Interviewer: A lysine shares this site with three glutamates and a proline, on a bacterial gamma carbonic anhydrase family protein. The binder is an antibody Fv, numbered sequentially along each chain.

Target: MLLSHVGRSPRIEPSAYVAPTATVCGDVVIGAKCRIMHGASIVAEGGQIEIGECCIIMENAVVRSTGRHSTRIGSHCLVGPNAHLVGCVVEDEVFIATGAAIFHGARRR

Starting design: VH: DVQLKQSGSSLVQPSQSLSVTCTVSGFSLTRYYIHWVRQSPGKGLEWLGVIYAAGATDYNAAFISRLSITKDNSKSQVFFKMNSLQARDTAIYYCARMNFLRPGENNREYWGQGTSVTVSS VL: DIQVTQTPSSLSASLGGKVTITCKTSQDVKGYFAWYQHKPGKGPRLLIHYASELQPGIPSRFSGSGSGRDYSFSISNLEPEDIATYYCLQYANGYTFGGGTKLEIK

Computed backbone of the complex, before any changes:
Amino acid sequence: MLLSHVGRSPRIEPSAYVAPTATVCGDVVIGAKCRIMHGASIVAEGGQIEIGECCIIMENAVVRSTGRHSTRIGSHCLVGPNAHLVGCVVEDEVFIATGAAIFHGARRR
Amino acid sequence: DVQLKQSGSSLVQPSQSLSVTCTVSGFSLTRYYIHWVRQSPGKGLEWLGVIYAAGATDYNAAFISRLSITKDNSKSQVFFKMNSLQARDTAIYYCARMNFLRPGENNREYWGQGTSVTVSS
Amino acid sequence: DIQVTQTPSSLSASLGGKVTITCKTSQDVKGYFAWYQHKPGKGPRLLIHYASELQPGIPSRFSGSGSGRDYSFSISNLEPEDIATYYCLQYANGYTFGGGTKLEIK
């Protein structure tokens, strides 16, 4: 489900897959060939979320940004099921474990 | 200033290959996609393929067996090669920055000047 | 493969008038749909993307609408500079141009 927030809407490459039960809300950019799996929540409450190319955001993962902390995920990343990313930077080719919680100020390589 | 500059026009004999280089300036190939489109008298505009920012490609199914798009990010160059040209491939070939994801200036399209290709028959 | 059928193939209209061009797709393209203007000697020009979003600098007399498999493009208050060939493009799965509509102003 694609939702606007504060006049900003998601921008998603057509080659990306967004599962019917996934939620993408606000100022979110999703690059080519990404897979946003069932129950995933990508919510830019404030700031921006940018996801590069060829990423997989697994089932029920949560990716958020806040007014003070945007979230950036590089290309060729995997965000494991039930992971929780808030206001952080994930570099290219990083695999985030199932259920991991990563908060603002964190950088994963 | 964003620019896409293509290699010049060519006359190609049937069965030979076409190579076109698109040199970009004012932006990084690591951030933007480059598409290839041709305009022919019989069919108008045809999309040929794209190379994405991270280097993946997609091709029009009708051309996939004879088309290759590659790039060199450090030289800001995209290389288009098409094999086995026939008379029906006579067209103007364009490279273009077509990116609908970003608003404003980043969403603006830019096109090369075109490369006129004539296939003698 | 997504097929795109654009109608009409040519169109003649008066200055100040209004024209409408339609495209139908073989599959639901979910609004991933664009409209281009192409004049001889120039590269194609994007007018509208995402079905209805006008590009910066494009006059509001150009408009687009539609959803699913059915998309429309209109030009109101036709001006001499609008003489061109117009193309639709689906970009939901691969990229497919319509056959084009040649606009003449009498």
């Amino acid at each position: 489900m694609l939702l606007s927030h504060v006049g900003r809407s998601p921008r998603i490459e057509p080659s990306a897959y967004v599962a019917p039960t996934a939620t993408v809300c606000g100022d979110v950019v999703i690059g080519a060939k990404c897979r946003i799996m069932h129950g995933a929540s990508i919510v830019a409450e404030g700031g921006q979320i940018e996801i590069g190319e060829c990423c997989i955001i697994m089932e029920n993962a949560v990716v958020r940004s806040t007014g003070r902390h945007s979230t950036r995920i590089g290309s060729h990343c995997l965000v494991g099921p039930n992971a929780h990313l808030v206001g952080c930077v994930v570099e290219d080719e990083v695999f985030i474990a199932t259920g991991a919680a990563i908060f603002h100020g964190a950088r994963r390589r | 200033d964003v620019q896409l500059k293509q290699s010049g026009s060519s006359l190609v004999q049937p069965s030979q290959s076409l190579s076109v280089t698109c040199t970009v300036s004012g932006f990084s190939l690591t951030r933007y996609y480059i598409h290839w489109v041709r305009q022919s008298p019989g069919k108008g505009l045809e999309w040929l393929g794209v190379i994405y920012a991270a280097g993946a490609t997609d091709y029009n199914a009708a051309f996939i067996s004879r088309l290759s798009i590659t790039k060199d990010n450090s030289k800001s160059q995209v290389f288009f090669k098409m094999n086995s040209l026939q008379a029906r491939d006579t067209a103007i070939y364009y490279c273009a920055r077509m990116n609908f994801l970003r608003p404003g200036e980043n969403n603006r399209e830019y096109w090369g000047q075109g490369t006129s290709v004539t296939v003698s028959s | 493969d997504i097929q795109v059928t654009q109608t009409p193939s040519s169109l003649s209209a008066s200055l100040g008038g209004k024209v409408t061009i339609t495209c139908k797709t073989s599959q639901d393209v979910k609004g991933y749909f664009a409209w281009y203007q192409h004049k001889p000697g120039k590269g194609p020009r994007l007018l509208i993307h995402y079905a209805s979003e006008l590009q910066p600098g494009i006059p509001s007399r150009f408009s687009g609408s539609g959803s699913g498999r059915d998309y429309s493009f209109s030009i109101s208050n036709l001006e001499p500079e609008d003489i061109a060939t117009y193309y639709c493009l689906q970009y939901a799965n691969g990229y497919t141009f319509g056959g084009g509509t040649k606009l003449e102003i009498k």

What kind of evidence do we have?

Designer: Every structure is computed, and every effect on binding is a judgment from a predicted interface, not a measurement. The lysine is target Lys33, and the glutamates are Glu13, Glu50 and Glu53. Binder residues carry VH or VL, and all others belong to the target. Each candidate is compared with the parent, the best design so far.

Interviewer: What happens with VH tyrosine 33 to aspartate, VH alanine 56 to serine and VL alanine 92 to lysine? The tyrosine packs against and hydrogen-bonds to Glu13, VH Ala56 rests on Lys33, and VL Ala92 grazes Pro14.

Designer: The candidate is a poorer predicted binder, with no reliable pose. An acid facing Glu13 is a plausible cause, but the three swaps cannot be separated here.

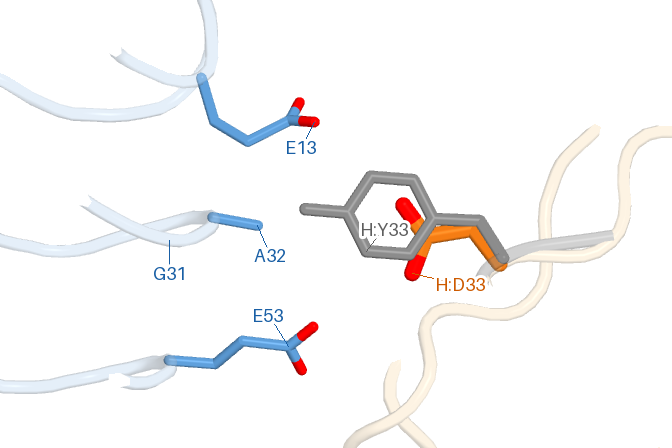
VH tyrosine 33 to aspartate, laid onto the parent's pose near Glu13 and Glu53, with the old side chain gray, the new one orange and target residues blue. Only one of the repeated predictions is pictured each time, with dashes for its possible hydrogen bonds; the description keeps to bonds found in a majority of the models.

Interviewer: And VH glycine 55 to aspartate, where the glycine just brushes Glu53?

Designer: The modelled interaction gets stronger, and this becomes the parent. The aspartate makes no lasting target contact, so any benefit is probably indirect, perhaps through the shape of CDR-H2.

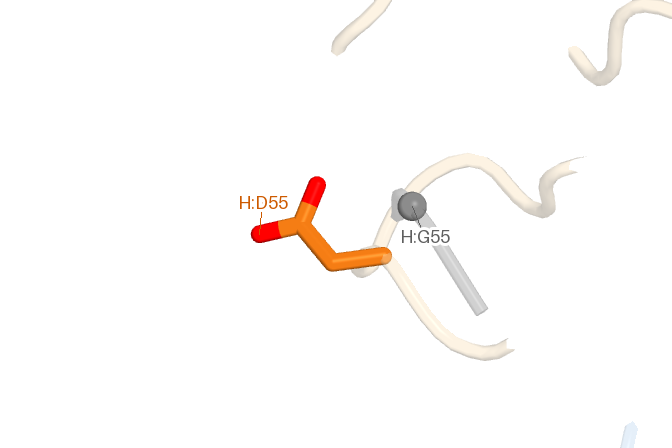
VH glycine 55 to aspartate, with no target residue close enough to draw.

Interviewer: In this parent, VH Tyr33 packs against Glu13 and Glu53 and hydrogen-bonds to both and to the Ala32 backbone. What about VH tyrosine 33 to glutamate, VH aspartate 55 back to glycine, and VL alanine 92, still beside Pro14, to asparagine?

Designer: It comes out far behind in the prediction and has no dependable pose. A carboxylate near two glutamates is suspect, though the candidate also undoes the earlier gain.

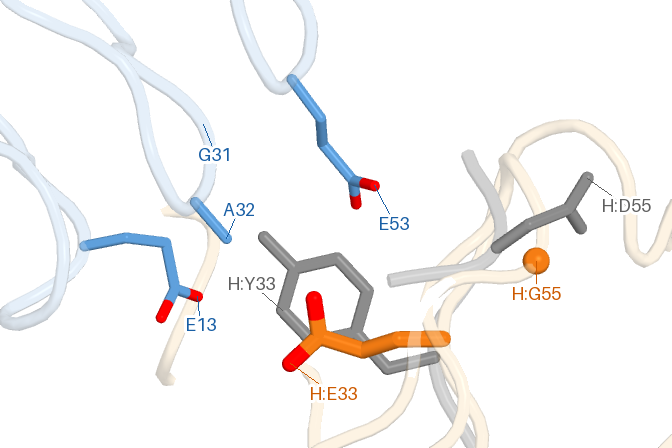
VH tyrosine 33 to glutamate and VH aspartate 55 to glycine, laid onto the parent's pose near Glu13, Ala32 and Glu53.

Interviewer: What does VH tyrosine 33 to aspartate do alone, replacing those same contacts?

Designer: The predicted effect is strongly negative, again without a settled pose. This swap is enough to do the damage. It probably removes the ring's packing and hydrogen bonds while adding negative charge to an acidic patch.

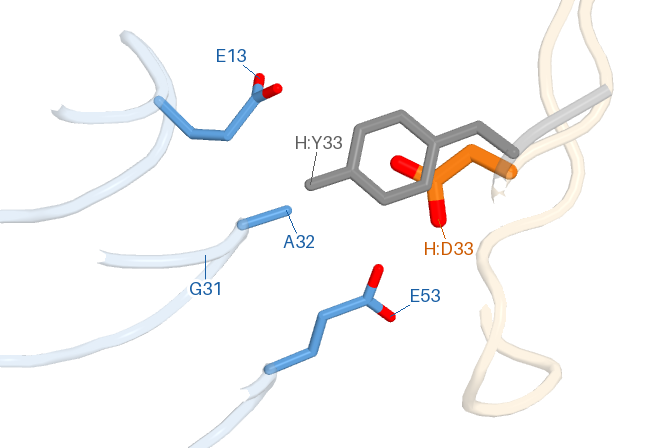
VH tyrosine 33 to aspartate, laid onto the parent's pose near Glu13, Ala32 and Glu53.

Interviewer: Take VH threonine 57 to lysine, VH leucine 101 to phenylalanine and VL tyrosine 50 to tryptophan. The threonine skims Lys33, the leucine lies against Arg11, Ile12, Glu13 and Val29, and the tyrosine against Arg11.

Designer: Predicted binding is about level, so the parent stays. VH Lys57 and VL Trp50 keep their predecessors' contacts. VH Phe101 trades Val29 for Pro14, while VL Tyr91 loses its packing on Pro14. That looks like contact being redistributed rather than added.

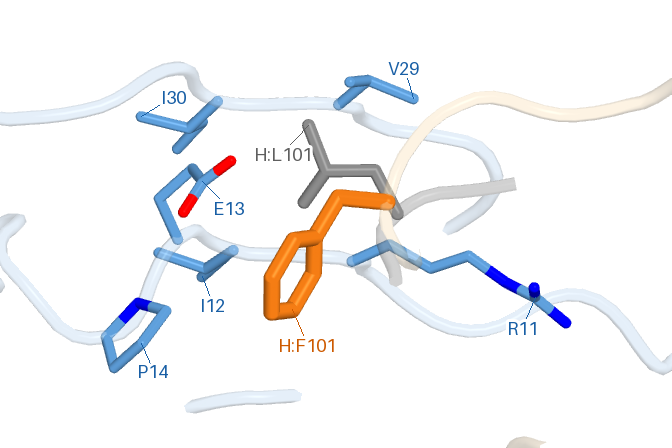
VH leucine 101 to phenylalanine beside Arg11, Ile12, Glu13, Pro14 and Val29.

Interviewer: Suppose the same VH 101 and VL 50 swaps come with VL asparagine 93 to lysine, at a position with no regular target contact?

Designer: Again the prediction hardly moves. The phenylalanine packs as it just did, VL Tyr91 again lets go of Pro14, and VL Lys93 only grazes that proline, apparently too lightly to matter.

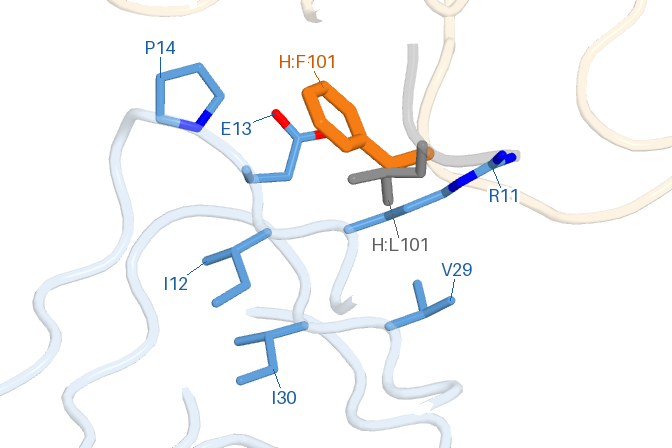
VH leucine 101 to phenylalanine, with the target's Arg11 to Pro14 stretch and Val29.

Interviewer: How about VH arginine 31 to lysine, with VH threonine 57 to lysine and VH leucine 101 to phenylalanine? The arginine pairs with Glu50 in the starting design, but in this parent it sits near Arg72.

Designer: This is a better predicted binder, and all three swaps carry forward. VH Lys31 makes no steady contact, VH Lys57 skims Lys33, and VH Phe101 packs against Ile12 and Glu13. VH Tyr33 loses its hydrogen bond to Glu13. Relief of repulsion from Arg72 could explain the gain, but no candidate tests that swap alone.

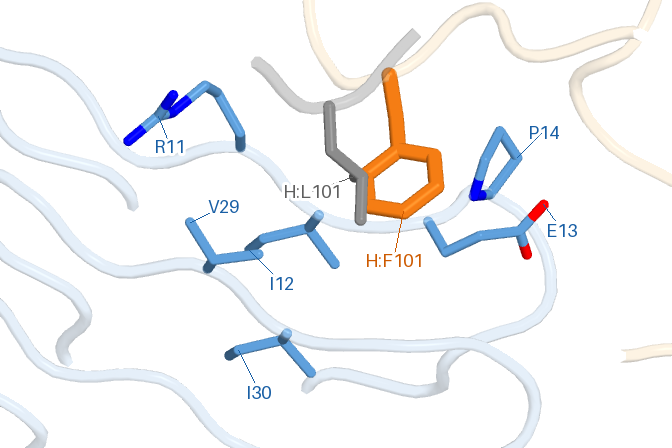
VH leucine 101 to phenylalanine near Arg11, Ile12 and Glu13.

Interviewer: What about VH methionine 98 to serine, VL lysine 30 to glutamine and VL tyrosine 95 to arginine? Only the tyrosine reaches the target, lightly, at Glu13.

Designer: The predicted effect is positive, making this the parent. None of the new side chains holds a target contact, though VH Phe101 gains a backbone hydrogen bond to Arg11. The swaps may adjust how the loops sit, but none can claim the credit.

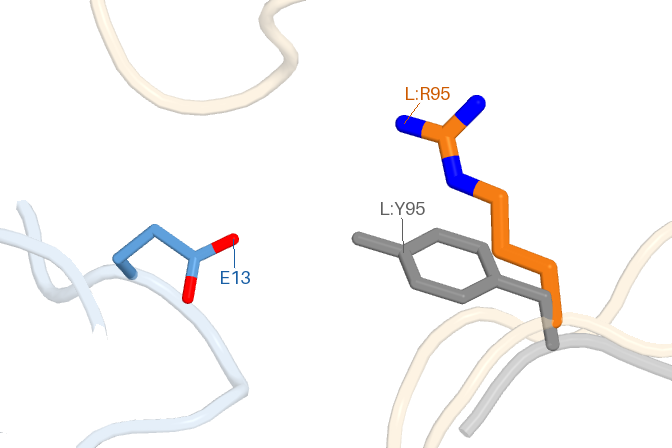
VL tyrosine 95 to arginine, shown with Glu13.

Interviewer: And VH asparagine 106 to aspartate, a CDR-H3 position that stays clear of the target?

Designer: It comes out ahead in the prediction and is kept. The aspartate stays clear too, and VH Phe100 and VH Phe101 both lose backbone hydrogen bonds to Arg11. The contacts do not explain this gain.

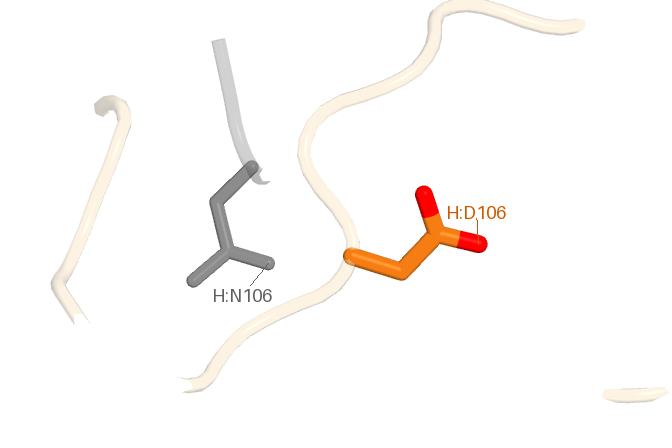
VH asparagine 106 to aspartate, with no target residue near enough to show.

Interviewer: Consider VH tyrosine 33 to lysine, VL tyrosine 32 to phenylalanine and VL tyrosine 91 to arginine. The first packs against Glu13, the other two against Pro14.

Designer: The modelled interaction gets much weaker, with no trustworthy pose. Lysine might seem a natural partner for Glu13, but this candidate gives up two rings. Aromatic faces pack well against proline, so losing VL Tyr91 may contribute.

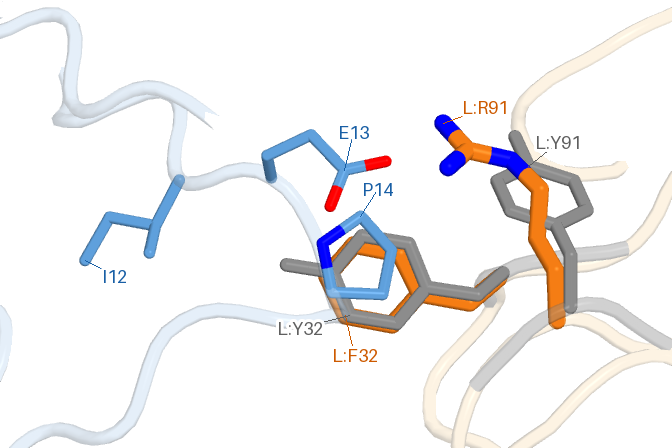
VL tyrosine 32 to phenylalanine and VL tyrosine 91 to arginine, laid onto the parent's pose near Ile12, Glu13 and Pro14.

Interviewer: What if the only swap is VH tyrosine 33 to asparagine, putting a neutral amide where the ring meets Glu13?

Designer: That is a far poorer predicted binder. The asparagine merely brushes Glu53, and VH Arg102 loses its salt bridge to Glu50. Since a neutral replacement also suffers, charge cannot be the whole story. The ring's size and packing probably matter.

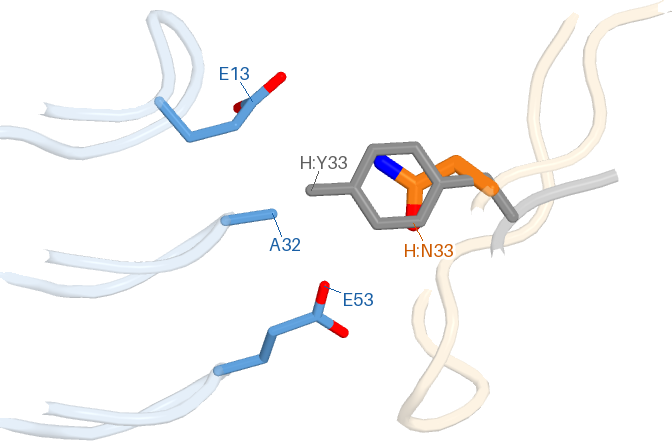
VH tyrosine 33 to asparagine among Glu13, Ala32 and Glu53.

Interviewer: What of VH tyrosine 52 to glutamate, VH arginine 102 to histidine and VL tyrosine 50 to phenylalanine? VH Tyr52 covers Ala32 and Lys33, the arginine pairs with Glu50, and VL Tyr50 now has no steady contact.

Designer: The candidate falls far behind in the prediction and finds no convincing pose. Glutamate could in principle pair with Lys33, but it may be a poor substitute for a broad ring. The other swaps could share the blame.

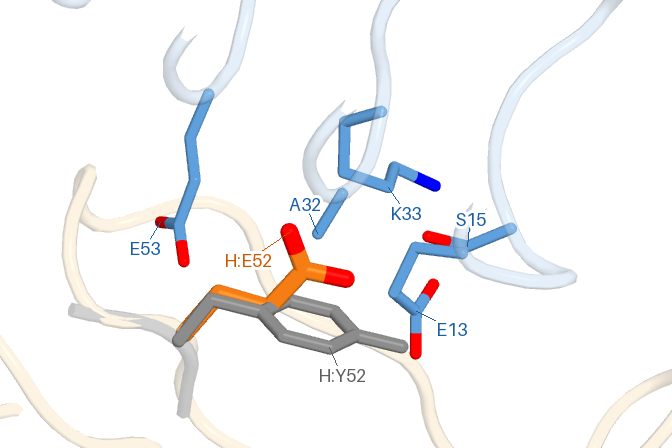
VH tyrosine 52 to glutamate, laid onto the parent's pose near Ala32, Lys33 and Glu53.

Interviewer: And VH aspartate 58 to tryptophan, VL tyrosine 32 to valine and VL histidine 49 to tyrosine? The aspartate packs against and salt-bridges Lys33, VL Tyr32 rests on Pro14, and the framework histidine is off the interface.

Designer: The predicted effect is heavily negative, and the pose is uncertain. Lys33 loses its charged partner and Pro14 loses a ring, either of which could be responsible.

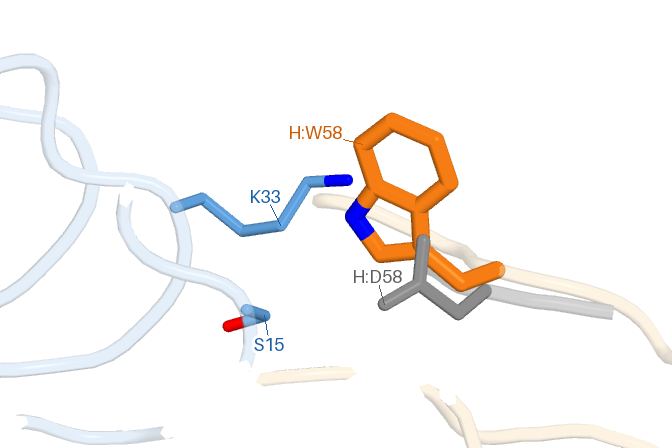
VH aspartate 58 to tryptophan, laid onto the parent's pose beside Ser15 and Lys33.

Interviewer: How do VH alanine 56 to serine, VH phenylalanine 101 back to leucine and VL alanine 92 to lysine fare? All replace light contacts, with Lys33 and Cys54, with Arg11, and with Pro14, respectively.

Designer: The modelled interaction is much weaker. VH Leu101 packs against Arg11, Ile12 and Val29, VH Ser56 adds a faint touch on Glu53, and VL Lys92 still grazes Pro14. VH Lys57 gains a backbone hydrogen bond to Lys33, but VH Tyr52 and VH Asp58 stop packing against that lysine. Loosening that grip may outweigh the additions.

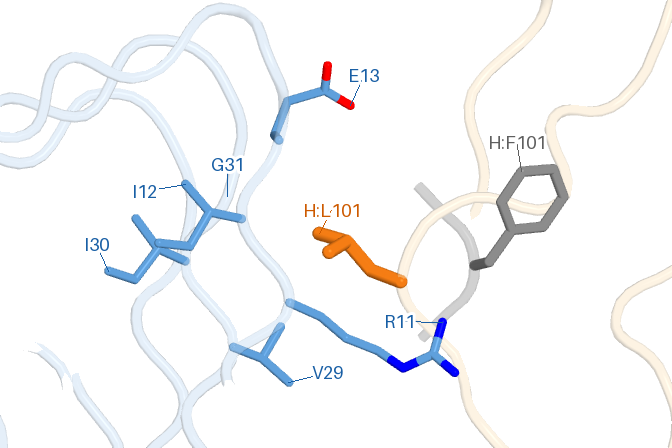
VH phenylalanine 101 to leucine beside Arg11, Ile12 and Val29.

Interviewer: Take VH alanine 53 to arginine, VH phenylalanine 101 to alanine and VL tyrosine 32 to isoleucine. The alanine's backbone hydrogen-bonds to Glu53, the phenylalanine skims Arg11, and the tyrosine lies on Pro14.

Designer: It is a much poorer predicted binder. VH Arg53 keeps the backbone bond and adds packing and a salt bridge with Glu53, and VH Tyr33 regains its Glu13 hydrogen bond. However, VH Ala101 loses touch, and VH Arg102 leaves Glu50 for Arg11. VL Ile32 hardly reaches Pro14, and VL Tyr91 slips off it. The new salt bridge apparently cannot make up for those losses.

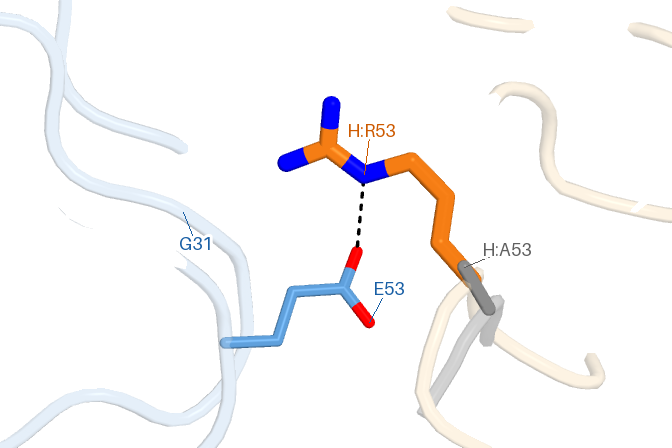
VH alanine 53 to arginine near Gly31 and Glu53.

Interviewer: What about VH arginine 102 to tyrosine alone, replacing the salt bridge to Glu50?

Designer: The predicted effect is roughly neutral, and the parent stays. The tyrosine packs against Gly31, which may compensate. The salt bridge seems replaceable, so its loss alone probably does not explain the earlier setbacks.

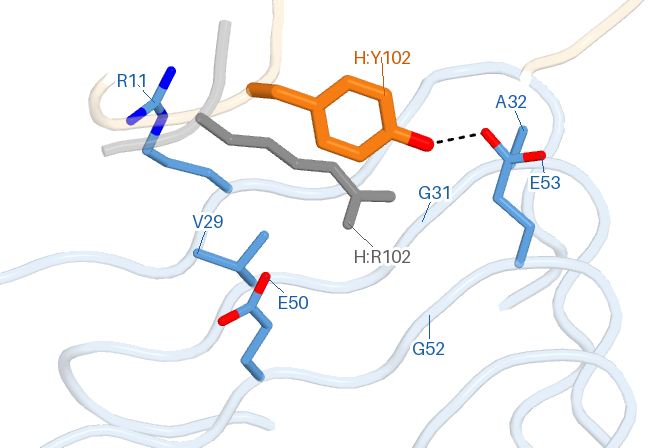
VH arginine 102 to tyrosine near Gly31 and Glu50.

Interviewer: Which design is best overall?

Designer: The one completed by VH asparagine 106 to aspartate. It also carries VH Lys31, Asp55, Lys57, Ser98 and Phe101, and VL Gln30 and Arg95. It is a far better predicted binder than the start, though its modelled interface is only moderately certain.

Final design: VH: DVQLKQSGSSLVQPSQSLSVTCTVSGFSLTKYYIHWVRQSPGKGLEWLGVIYAADAKDYNAAFISRLSITKDNSKSQVFFKMNSLQARDTAIYYCARSNFFRPGEDNREYWGQGTSVTVSS VL: DIQVTQTPSSLSASLGGKVTITCKTSQDVQGYFAWYQHKPGKGPRLLIHYASELQPGIPSRFSGSGSGRDYSFSISNLEPEDIATYYCLQYANGRTFGGGTKLEIK

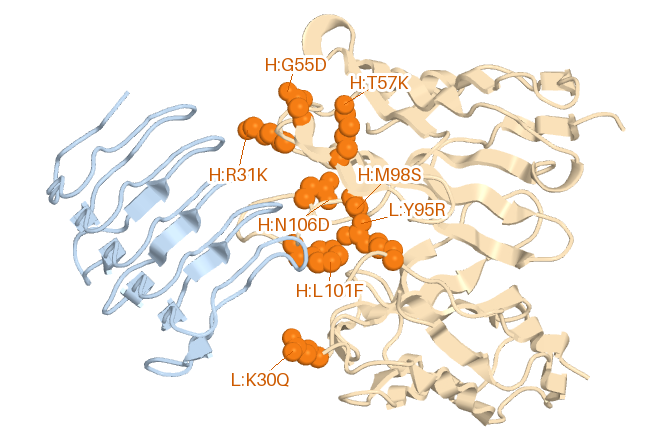
The final complex, with the target pale blue, the binder pale orange and side chains that differ from the start as orange spheres.

Interviewer: So what does this target want from a binder?

Designer: The predictions most clearly favor tyrosine at VH 33, against Glu13. They also favor VH Tyr52 over Ala32 and Lys33, an acid at VH 58 for Lys33, and rings at VL 32 and VL 91 for Pro14, although those positions change only in combinations. The backbones of VH Ala53 and VH Ala54 hydrogen-bond to Glu53, the latter also to His76. VH 102 accepts arginine or tyrosine.

The predicted gains come from swaps around this core, mostly with little direct contact. Avoid acids or small polar residues at VH 33, be wary of positive charge near Arg72, and do not give up aromatic packing for the promise of a salt bridge.